Student: The target is pseudouridine-5-phosphate glycosidase from Alphaproteobacteria: MTVVSAGAKAILDIKKTLEVLETKGVPVITYQSDTLPAFWSRDSGIPASLRADTPKQLAQHARMRTVLGGGTLIANPVPKKAEIPRLEMEIHIATALKDADKNGISAKAVTPYLLGRILELTQGKSLATNIALVANNAKLAAQIAVEDARL

The starting nanobody is: QVQLQESGGGLVQAGGSLRLSCAAAGRTSSDFLIGWFRQAPGKEREFVGTMNRFNDRTYYADSVKGRFIISRDNAKNTVYLQMNSLKPEDTAVYYCAANEYDEEGGQFVVYWGQGTQVTVSS

Predicted structure:
């Protein structure tokens, strides 16, 4: 399956999210990159443990995991044209988290608040980037499905 | 799941005004970031503006700042784009889009409306 990340805290802490997935035995495969993506940025700075470079390789991985009874997370970077550079994005996320804390935002409201604040800090670009990410993931998922049908 | 429907497009003379609506069915607009986009013939879709749902602050592309105003009516689950001082270069299909983060699935989800045509004659 084409998923950038799993769980509510992936936006906040990619390393912790990876630890949870590893504990649950869910492999994470990065597409065409040696580092994990970070939603709005192509590069999180966190080394990938598994890499695939073609949809066929991803389809082969998915077929093997189905036999073993498990799932796989595929981390697919946003297109370069649409990305927000990592350093810039880290500053915005840190600012949004400070603002959420100052305003008493907690629990279920944190993620919607962060998205709104990041939208403000990026002057709307974060929405355009999210849209590009979703489109890119749908394209990869379709390519994987085509290759799976040929196996 | 959210369905978005734009309305209010049409033909208008340069200098005129038009108000677009984006009605959301299913879940309330307070659950999503809603943005306006437009696409002129032969051009890439471009960002027009959006509103922060927590404090109602708005953000606009430079090309429309001072002329376009985003507002909302939560009782009607509707977001508006008031377009003033229209220019021929504002001619485009206007779309609203809703963006949310699916915490269970760990991914962003985007919903688009079908678009509404705005034509500004000189």

How does it sit?

Tutor: All structures and binding outcomes here are computed predictions, not assay measurements. Numbering is sequential along each chain, without an antibody scheme. In the binder's CDR3, Y101 and F108 lie against a patch formed by target I11, F39, W40, T111 and L115. CDR2 follows the target helix from P112 to E120, while framework F37 and W112 meet target I131.

Student: Binder G35 grazes target L127, and F108 contacts target F39, W40, L115 and N130. What does G35→L/F108→Y do to binding?

Tutor: It greatly weakens predicted binding. No reliable pose emerges, so crowding by the leucine or burial of the new hydroxyl is only a guess.

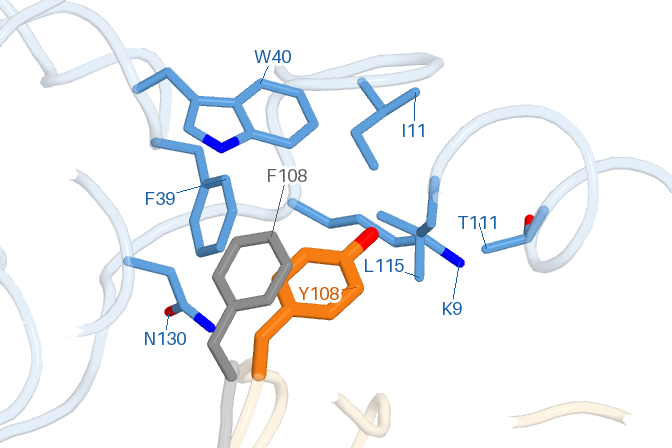
F108→Y is shown near target F39, W40 and L115, with the old side chain gray, the new one orange and target residues blue. The close-ups each come from a single predicted structure, whose polar contacts are dashed; a bond that most other predictions lack is treated as absent in the text.

Student: Binder F54 rests on target P112 and Y113. Y101 touches target I11, F39 and T111 and hydrogen-bonds to the G7 backbone. How does F54→Y/Y101→H look?

Tutor: Poor; modelled binding deteriorates sharply, and the binder's placement is uncertain. Histidine may be too polar for that hydrophobic patch.

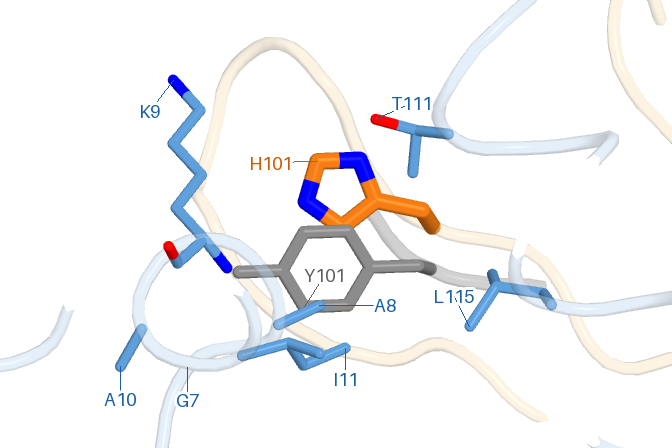
Y101→H is shown near target G7, I11 and T111.

Student: Binder N99 touches target L127 and hydrogen-bonds to N130, while Q107 skims target T2. Would changing both along with Y101, as N99→K/Y101→R/Q107→K, be worthwhile?

Tutor: No, predicted binding declines steeply, leaving no dependable pose. Charges at 99 and 101 probably suit their largely nonpolar surroundings badly.

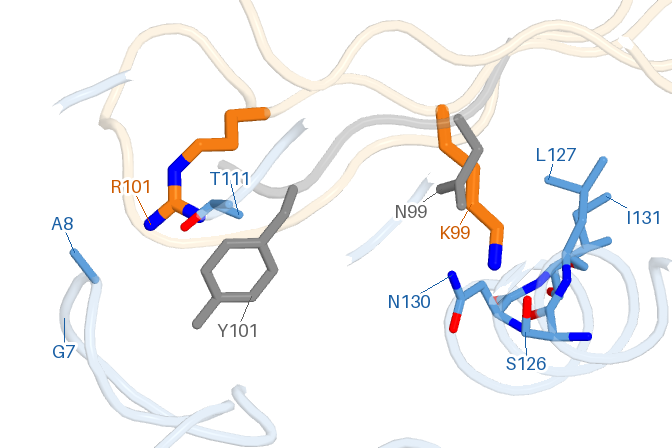
Y101→R/N99→K is laid onto the earlier pose, near target T111, L127 and N130.

Student: Binder L33 leans on target L115 and L119, and N99 on target L127 and N130. Is L33→H/N99→G worse than the start?

Tutor: Yes, it is predicted to be far worse. Without a trustworthy pose, I can only suggest that it covers those target leucines less well.

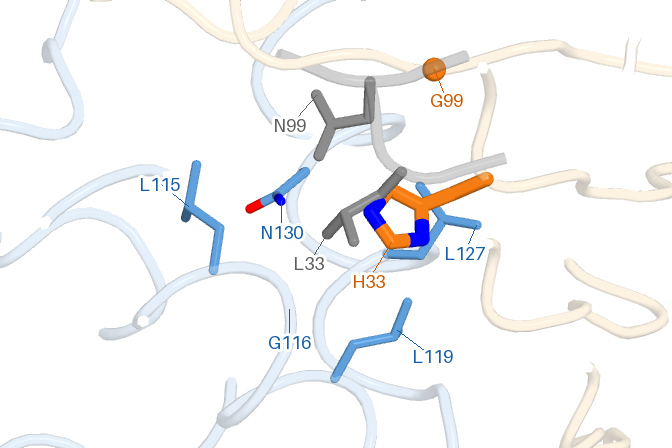
L33→H/N99→G is shown near target L115, L119 and L127.

Student: Binder G105 brushes target V3 and S5, and V110 meets target I131 and V134. What does G105→T/V110→M do?

Tutor: It weakens computed binding. Methionine might be too long there, but the pose is too uncertain to tell.

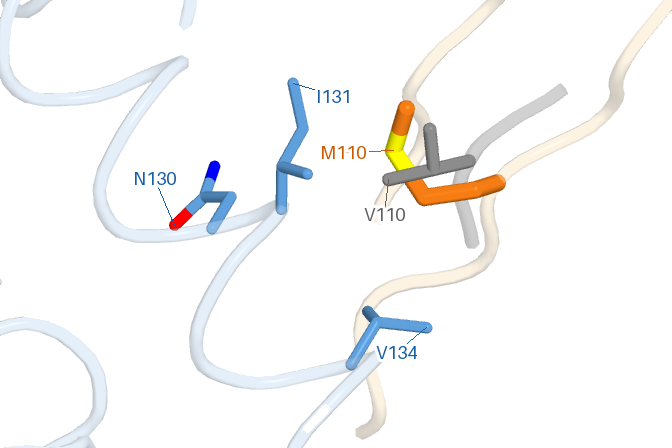
V110→M is shown near target N130, I131 and V134.

Student: Binder Y59 hydrogen-bonds to target E120, and E103 to target T111. How does Y59→K/E103→K look?

Tutor: Poor; predicted binding falls a long way, with no convincing pose. Lysine near a glutamate sounds attractive, but may not repay the loss of the ring and existing hydrogen bonds.

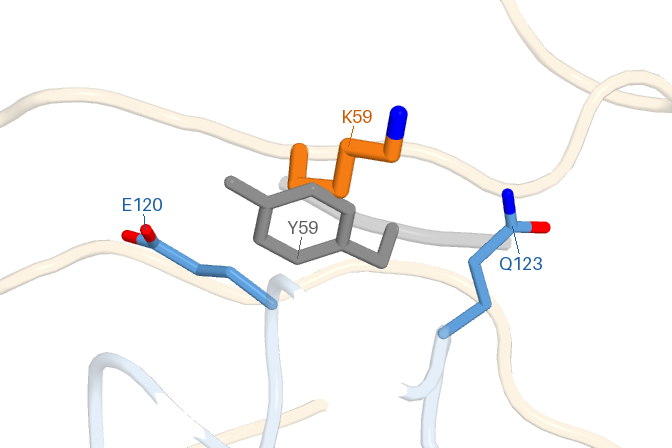
Y59→K is shown near target E120 and Q123.

Student: Binder R53 just reaches target P112, and Y101 has its bond to target G7. Would R53→H/Y101→F be worth keeping?

Tutor: Yes, predicted binding improves, making this the best design so far. F101 gives up that bond but retains target I11, F39 and T111 and adds A8, while H53 skims target P112 and G116. Elsewhere, binder E44 loses its salt bridge to target K81, and Y59 its bond to target E120. The ring at 101 seems to matter more than the hydroxyl, though either mutation could supply the gain.

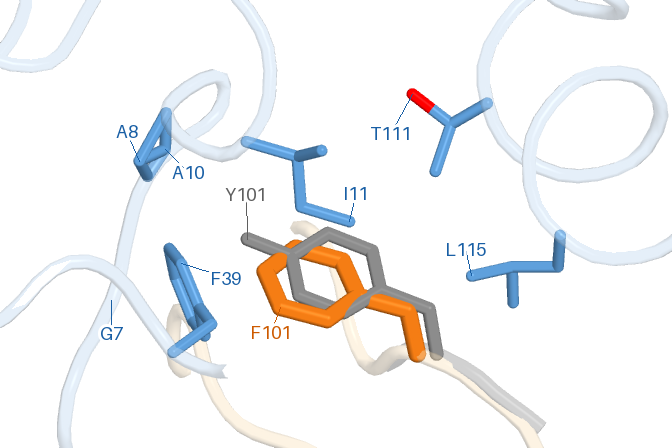
Y101→F is shown near target G7, I11 and F39.

Student: Binder M51 grazes target L119, Y59 meets target E120 and Q123, and F108 fills the hydrophobic patch. Is M51→I/Y59→R/F108→T worse than the best design so far?

Tutor: Yes, much worse in the prediction, with no settled pose. Threonine is probably too small to replace the ring.

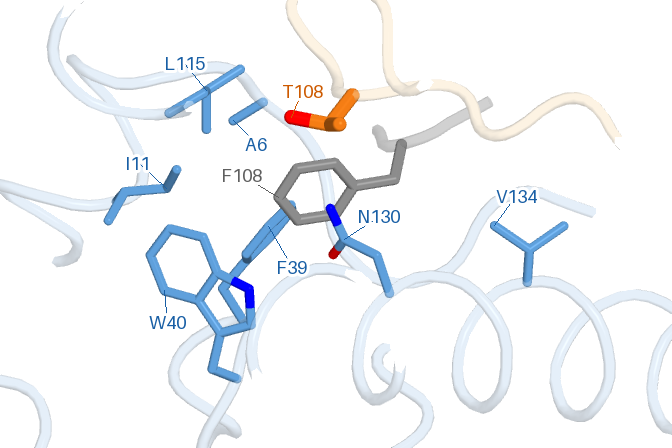
F108→T is shown near target I11, F39 and W40.

Student: Binder F54 sits on target P112 and Y113, and F101 on target A8, I11, F39 and T111. What does F54→W/F101→I do?

Tutor: It severely weakens modelled binding. W54 trades target P112 for I105, I101 keeps only target A8 and T111, and binder F108 leaves target I11 and L115. The rings at 101 and 108 may support each other.

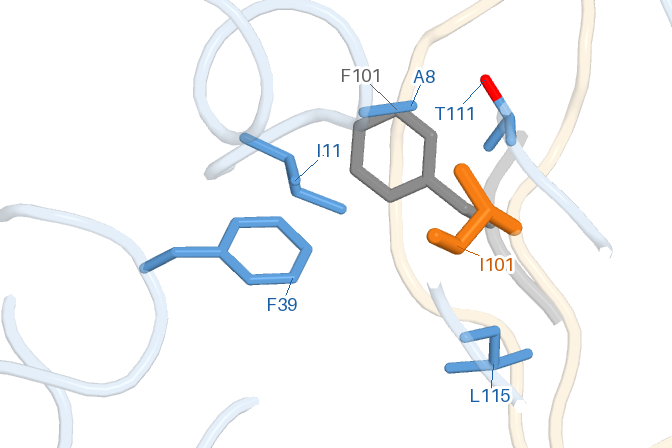
F101→I is shown near target A8, I11 and F39.

Student: Binder T50 contacts target L119, F101 occupies the patch, and G106 lightly touches target S5, G7, A8 and F39. How does T50→G/F101→N/G106→S look?

Tutor: Poor; expected binding drops heavily, and no pose is credible. Losing nonpolar surface at 50 and 101 is a plausible cause.

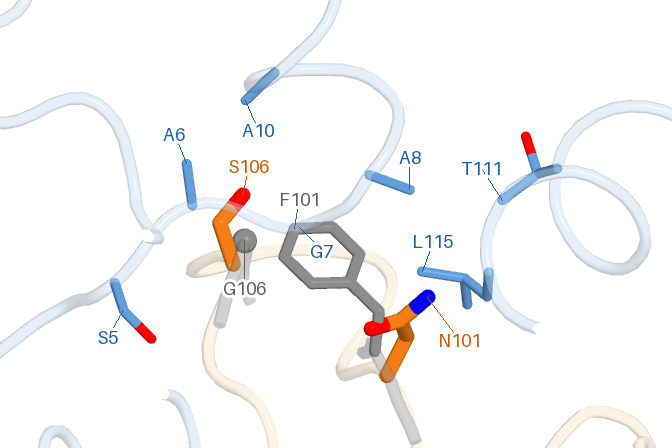
F101→N/G106→S is shown near target G7, A8 and T111.

Student: Binder N99 still touches target L127 and bonds to N130, and G105 brushes target V3 and S5. Would N99→L/G105→R be worth adopting?

Tutor: Yes, computed binding improves, and both mutations carry forward. L99 lies against target L127 and N130 without the hydrogen bond, while R105 only skims target V3 and V4. Leucine against leucine is an appealing explanation, but its contribution isn't isolated.

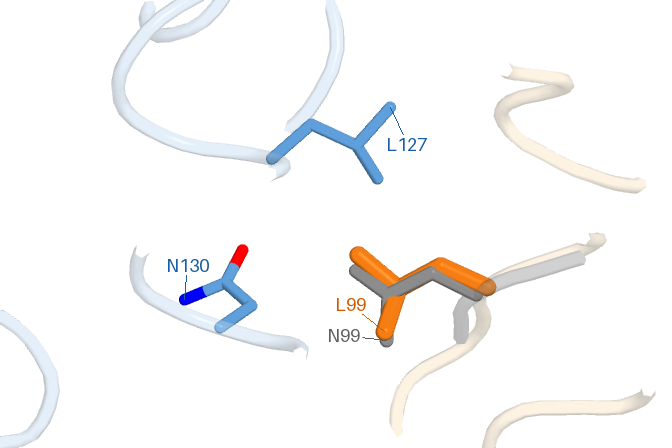
N99→L is shown near target L127 and N130.

Student: With L99 placed there, and F101 on target I11, F39 and T111, is L99→Y/F101→L worse than the best design so far?

Tutor: Yes, predicted binding is far worse. Y99 loses target N130, and L101 loses target I11. Tyrosine may be oversized at 99, and hydrophobicity alone seems insufficient at 101.

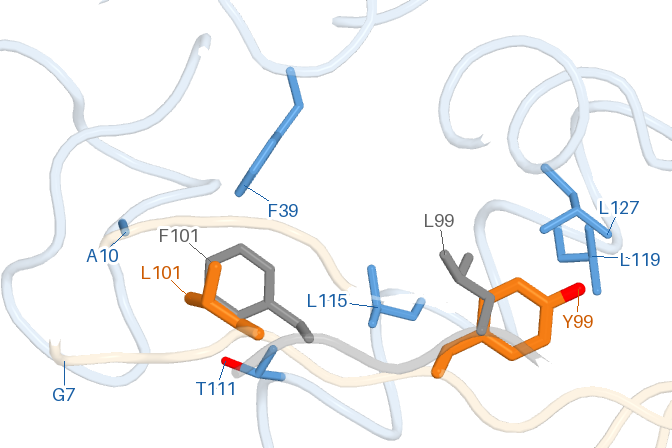
F101→L/L99→Y is shown near target F39, T111 and L127.

Student: Binder N52 hydrogen-bonds to target E120 and the G116 backbone, Y59 touches target E120, Q123 and G124, and F101 holds the patch. What does N52→Y/Y59→N/F101→H do?

Tutor: It weakens predicted binding drastically. The pose shifts, with Y52 bonding to the target backbone at Y113 and R117, and N59 at G116. H101 loses target I11 and F39, and binder T50 leaves target L119 and L127. New hydrogen bonds apparently cannot offset the lost packing.

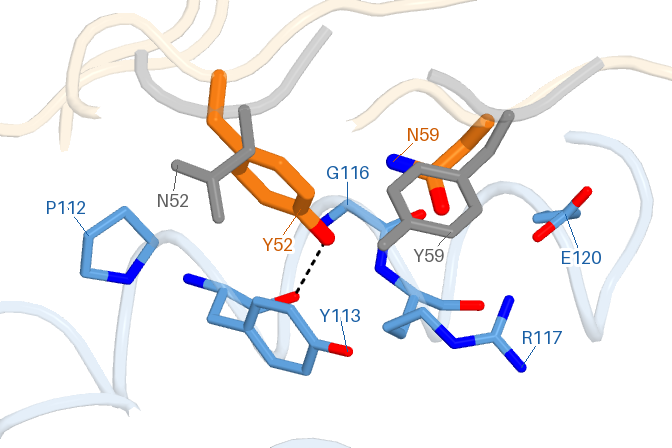
N52→Y/Y59→N is shown near target Y113, G116 and E120, with the old binder laid onto the new pose.

Student: Binder Y59 lies along target E120, G106 scarcely reaches target A6 and F39, and V110 meets target I131 and V134. How does Y59→F/G106→W/V110→A look?

Tutor: Promising: modelled binding improves, and this becomes the best design so far. W106 nestles against target A10, I14, T17, F39 and L73 and hydrogen-bonds to the A10 backbone. F59 keeps target E120 and Q123, and A110 keeps V134. Tryptophan probably helps by covering unused hydrophobic surface, although the three mutations come together.

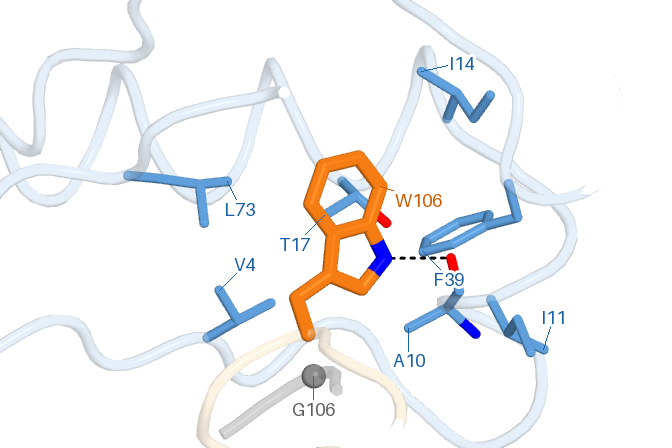
G106→W is shown near target A10, I14, F39 and L73.

Student: Binder T50 touches target L119 and L127, E103 bonds to target T111, and F108 spans the patch. Would T50→S/E103→L/F108→R be worth keeping?

Tutor: No, predicted binding declines greatly. S50 loses target L127, and L103 exchanges the bond for contact with target I11 and F39. R108 bonds to target N130 and the F39 backbone but abandons I11, W40 and L115. Polar bonds seem a poor substitute for that ring.

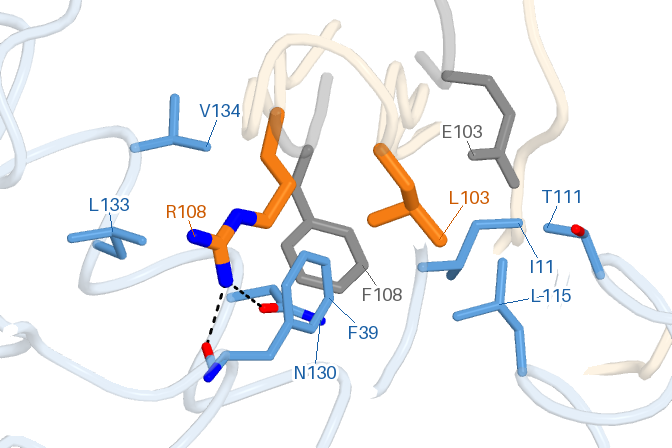
F108→R/E103→L is shown near target I11, F39 and N130.

Student: Binder F108 contacts target I11, F39, W40, L115 and N130, while V109 grazes target V134. Is the F108→T/V109→L mutant worse than the best design so far?

Tutor: Yes, computed binding is much worse. T108 reaches only target V134, L109 makes no lasting contact, and binder F101 and W106 lose target T111 and L73, respectively. Removing the ring probably loosens the surrounding loop.

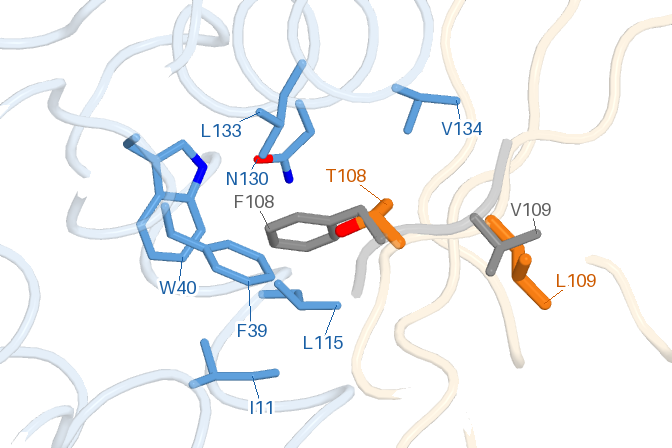
F108→T/V109→L is shown near target F39, W40 and V134.

Student: Binder L33 now rests on target L115 and L127, and F54 on target P112 and Y113. What does L33→V/F54→Y do?

Tutor: Nothing notable; predicted binding holds about steady, and neither mutation is kept. V33 touches target L119 and L127, and Y54 preserves the old contacts. This tolerance suggests that histidine was the main problem in F54→Y/Y101→H, though the background differs.

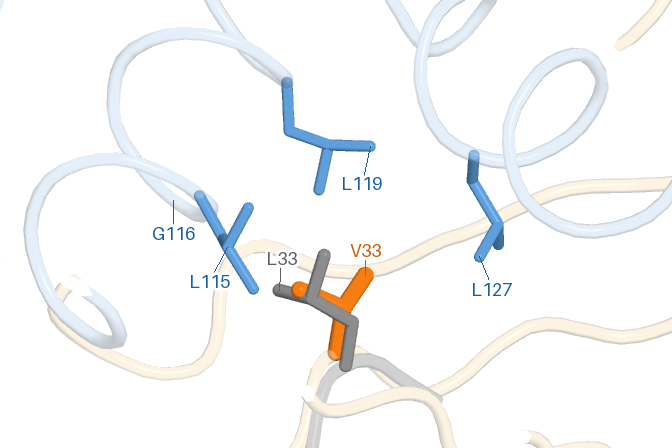
L33→V is shown near target L115, L119 and L127.

Student: Binder F101 and F108 share target I11 and F39. How does F101→V/F108→E look?

Tutor: Poor; expected binding deteriorates badly. V101 contacts only target L115, and E108 merely brushes target G7, A8 and V134. A small side chain and a charged one probably leave the patch uncovered.

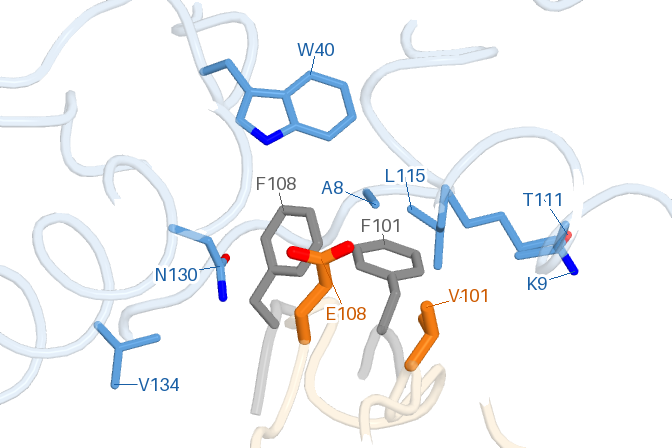
F108→E/F101→V is shown near target W40, T111 and L115.

Student: Which design is best overall?

Tutor: The one carrying R53→H/Y59→F/N99→L/Y101→F/G105→R/G106→W/V110→A: QVQLQESGGGLVQAGGSLRLSCAAAGRTSSDFLIGWFRQAPGKEREFVGTMNHFNDRTFYADSVKGRFIISRDNAKNTVYLQMNSLKPEDTAVYYCAALEFDEERWQFVAYWGQGTQVTVSS

It is predicted to bind far better than the start, with a confidently modelled interface.

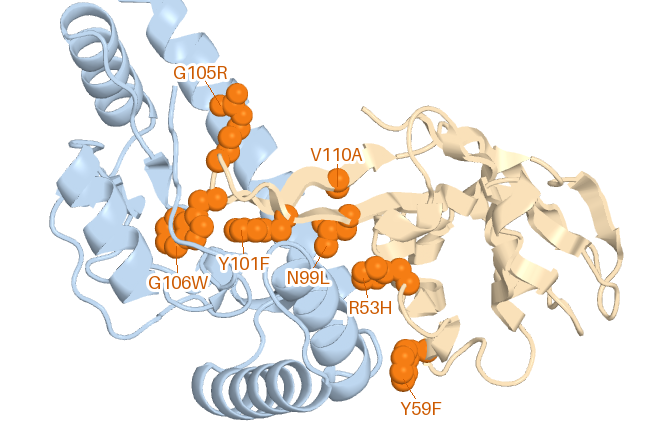
The final complex shows the target in pale blue and the binder in pale orange, with side chains that differ from the start as orange spheres.

Student: So what does this target want from a binder?

Tutor: The predictions favor an aromatic cluster in CDR3: F101 and F108 over target I11 and F39, with W106 extending to target I14 and L73. They also favor moderately sized nonpolar residues at binder 33 and 99 against target L127, and accept alanine at 110. Along the target helix from P112 to E120, the favored design has rings at binder 54 and 59, with hydrogen bonds from N52, H53 and N55. Binder E103 bonds to target T111, framework F37 and W112 cover target I131, and E44 again pairs with target K81.

The predictions argue against smaller, aliphatic or charged replacements at 101 and 108. Mutants with tyrosine at 108, positive charge at 59, or lysine, glycine or tyrosine at 99 also fare badly. Every mutant combines mutations, so these preferences are inferences, but the most consistent is to preserve the two central rings and extend hydrophobic contact around them.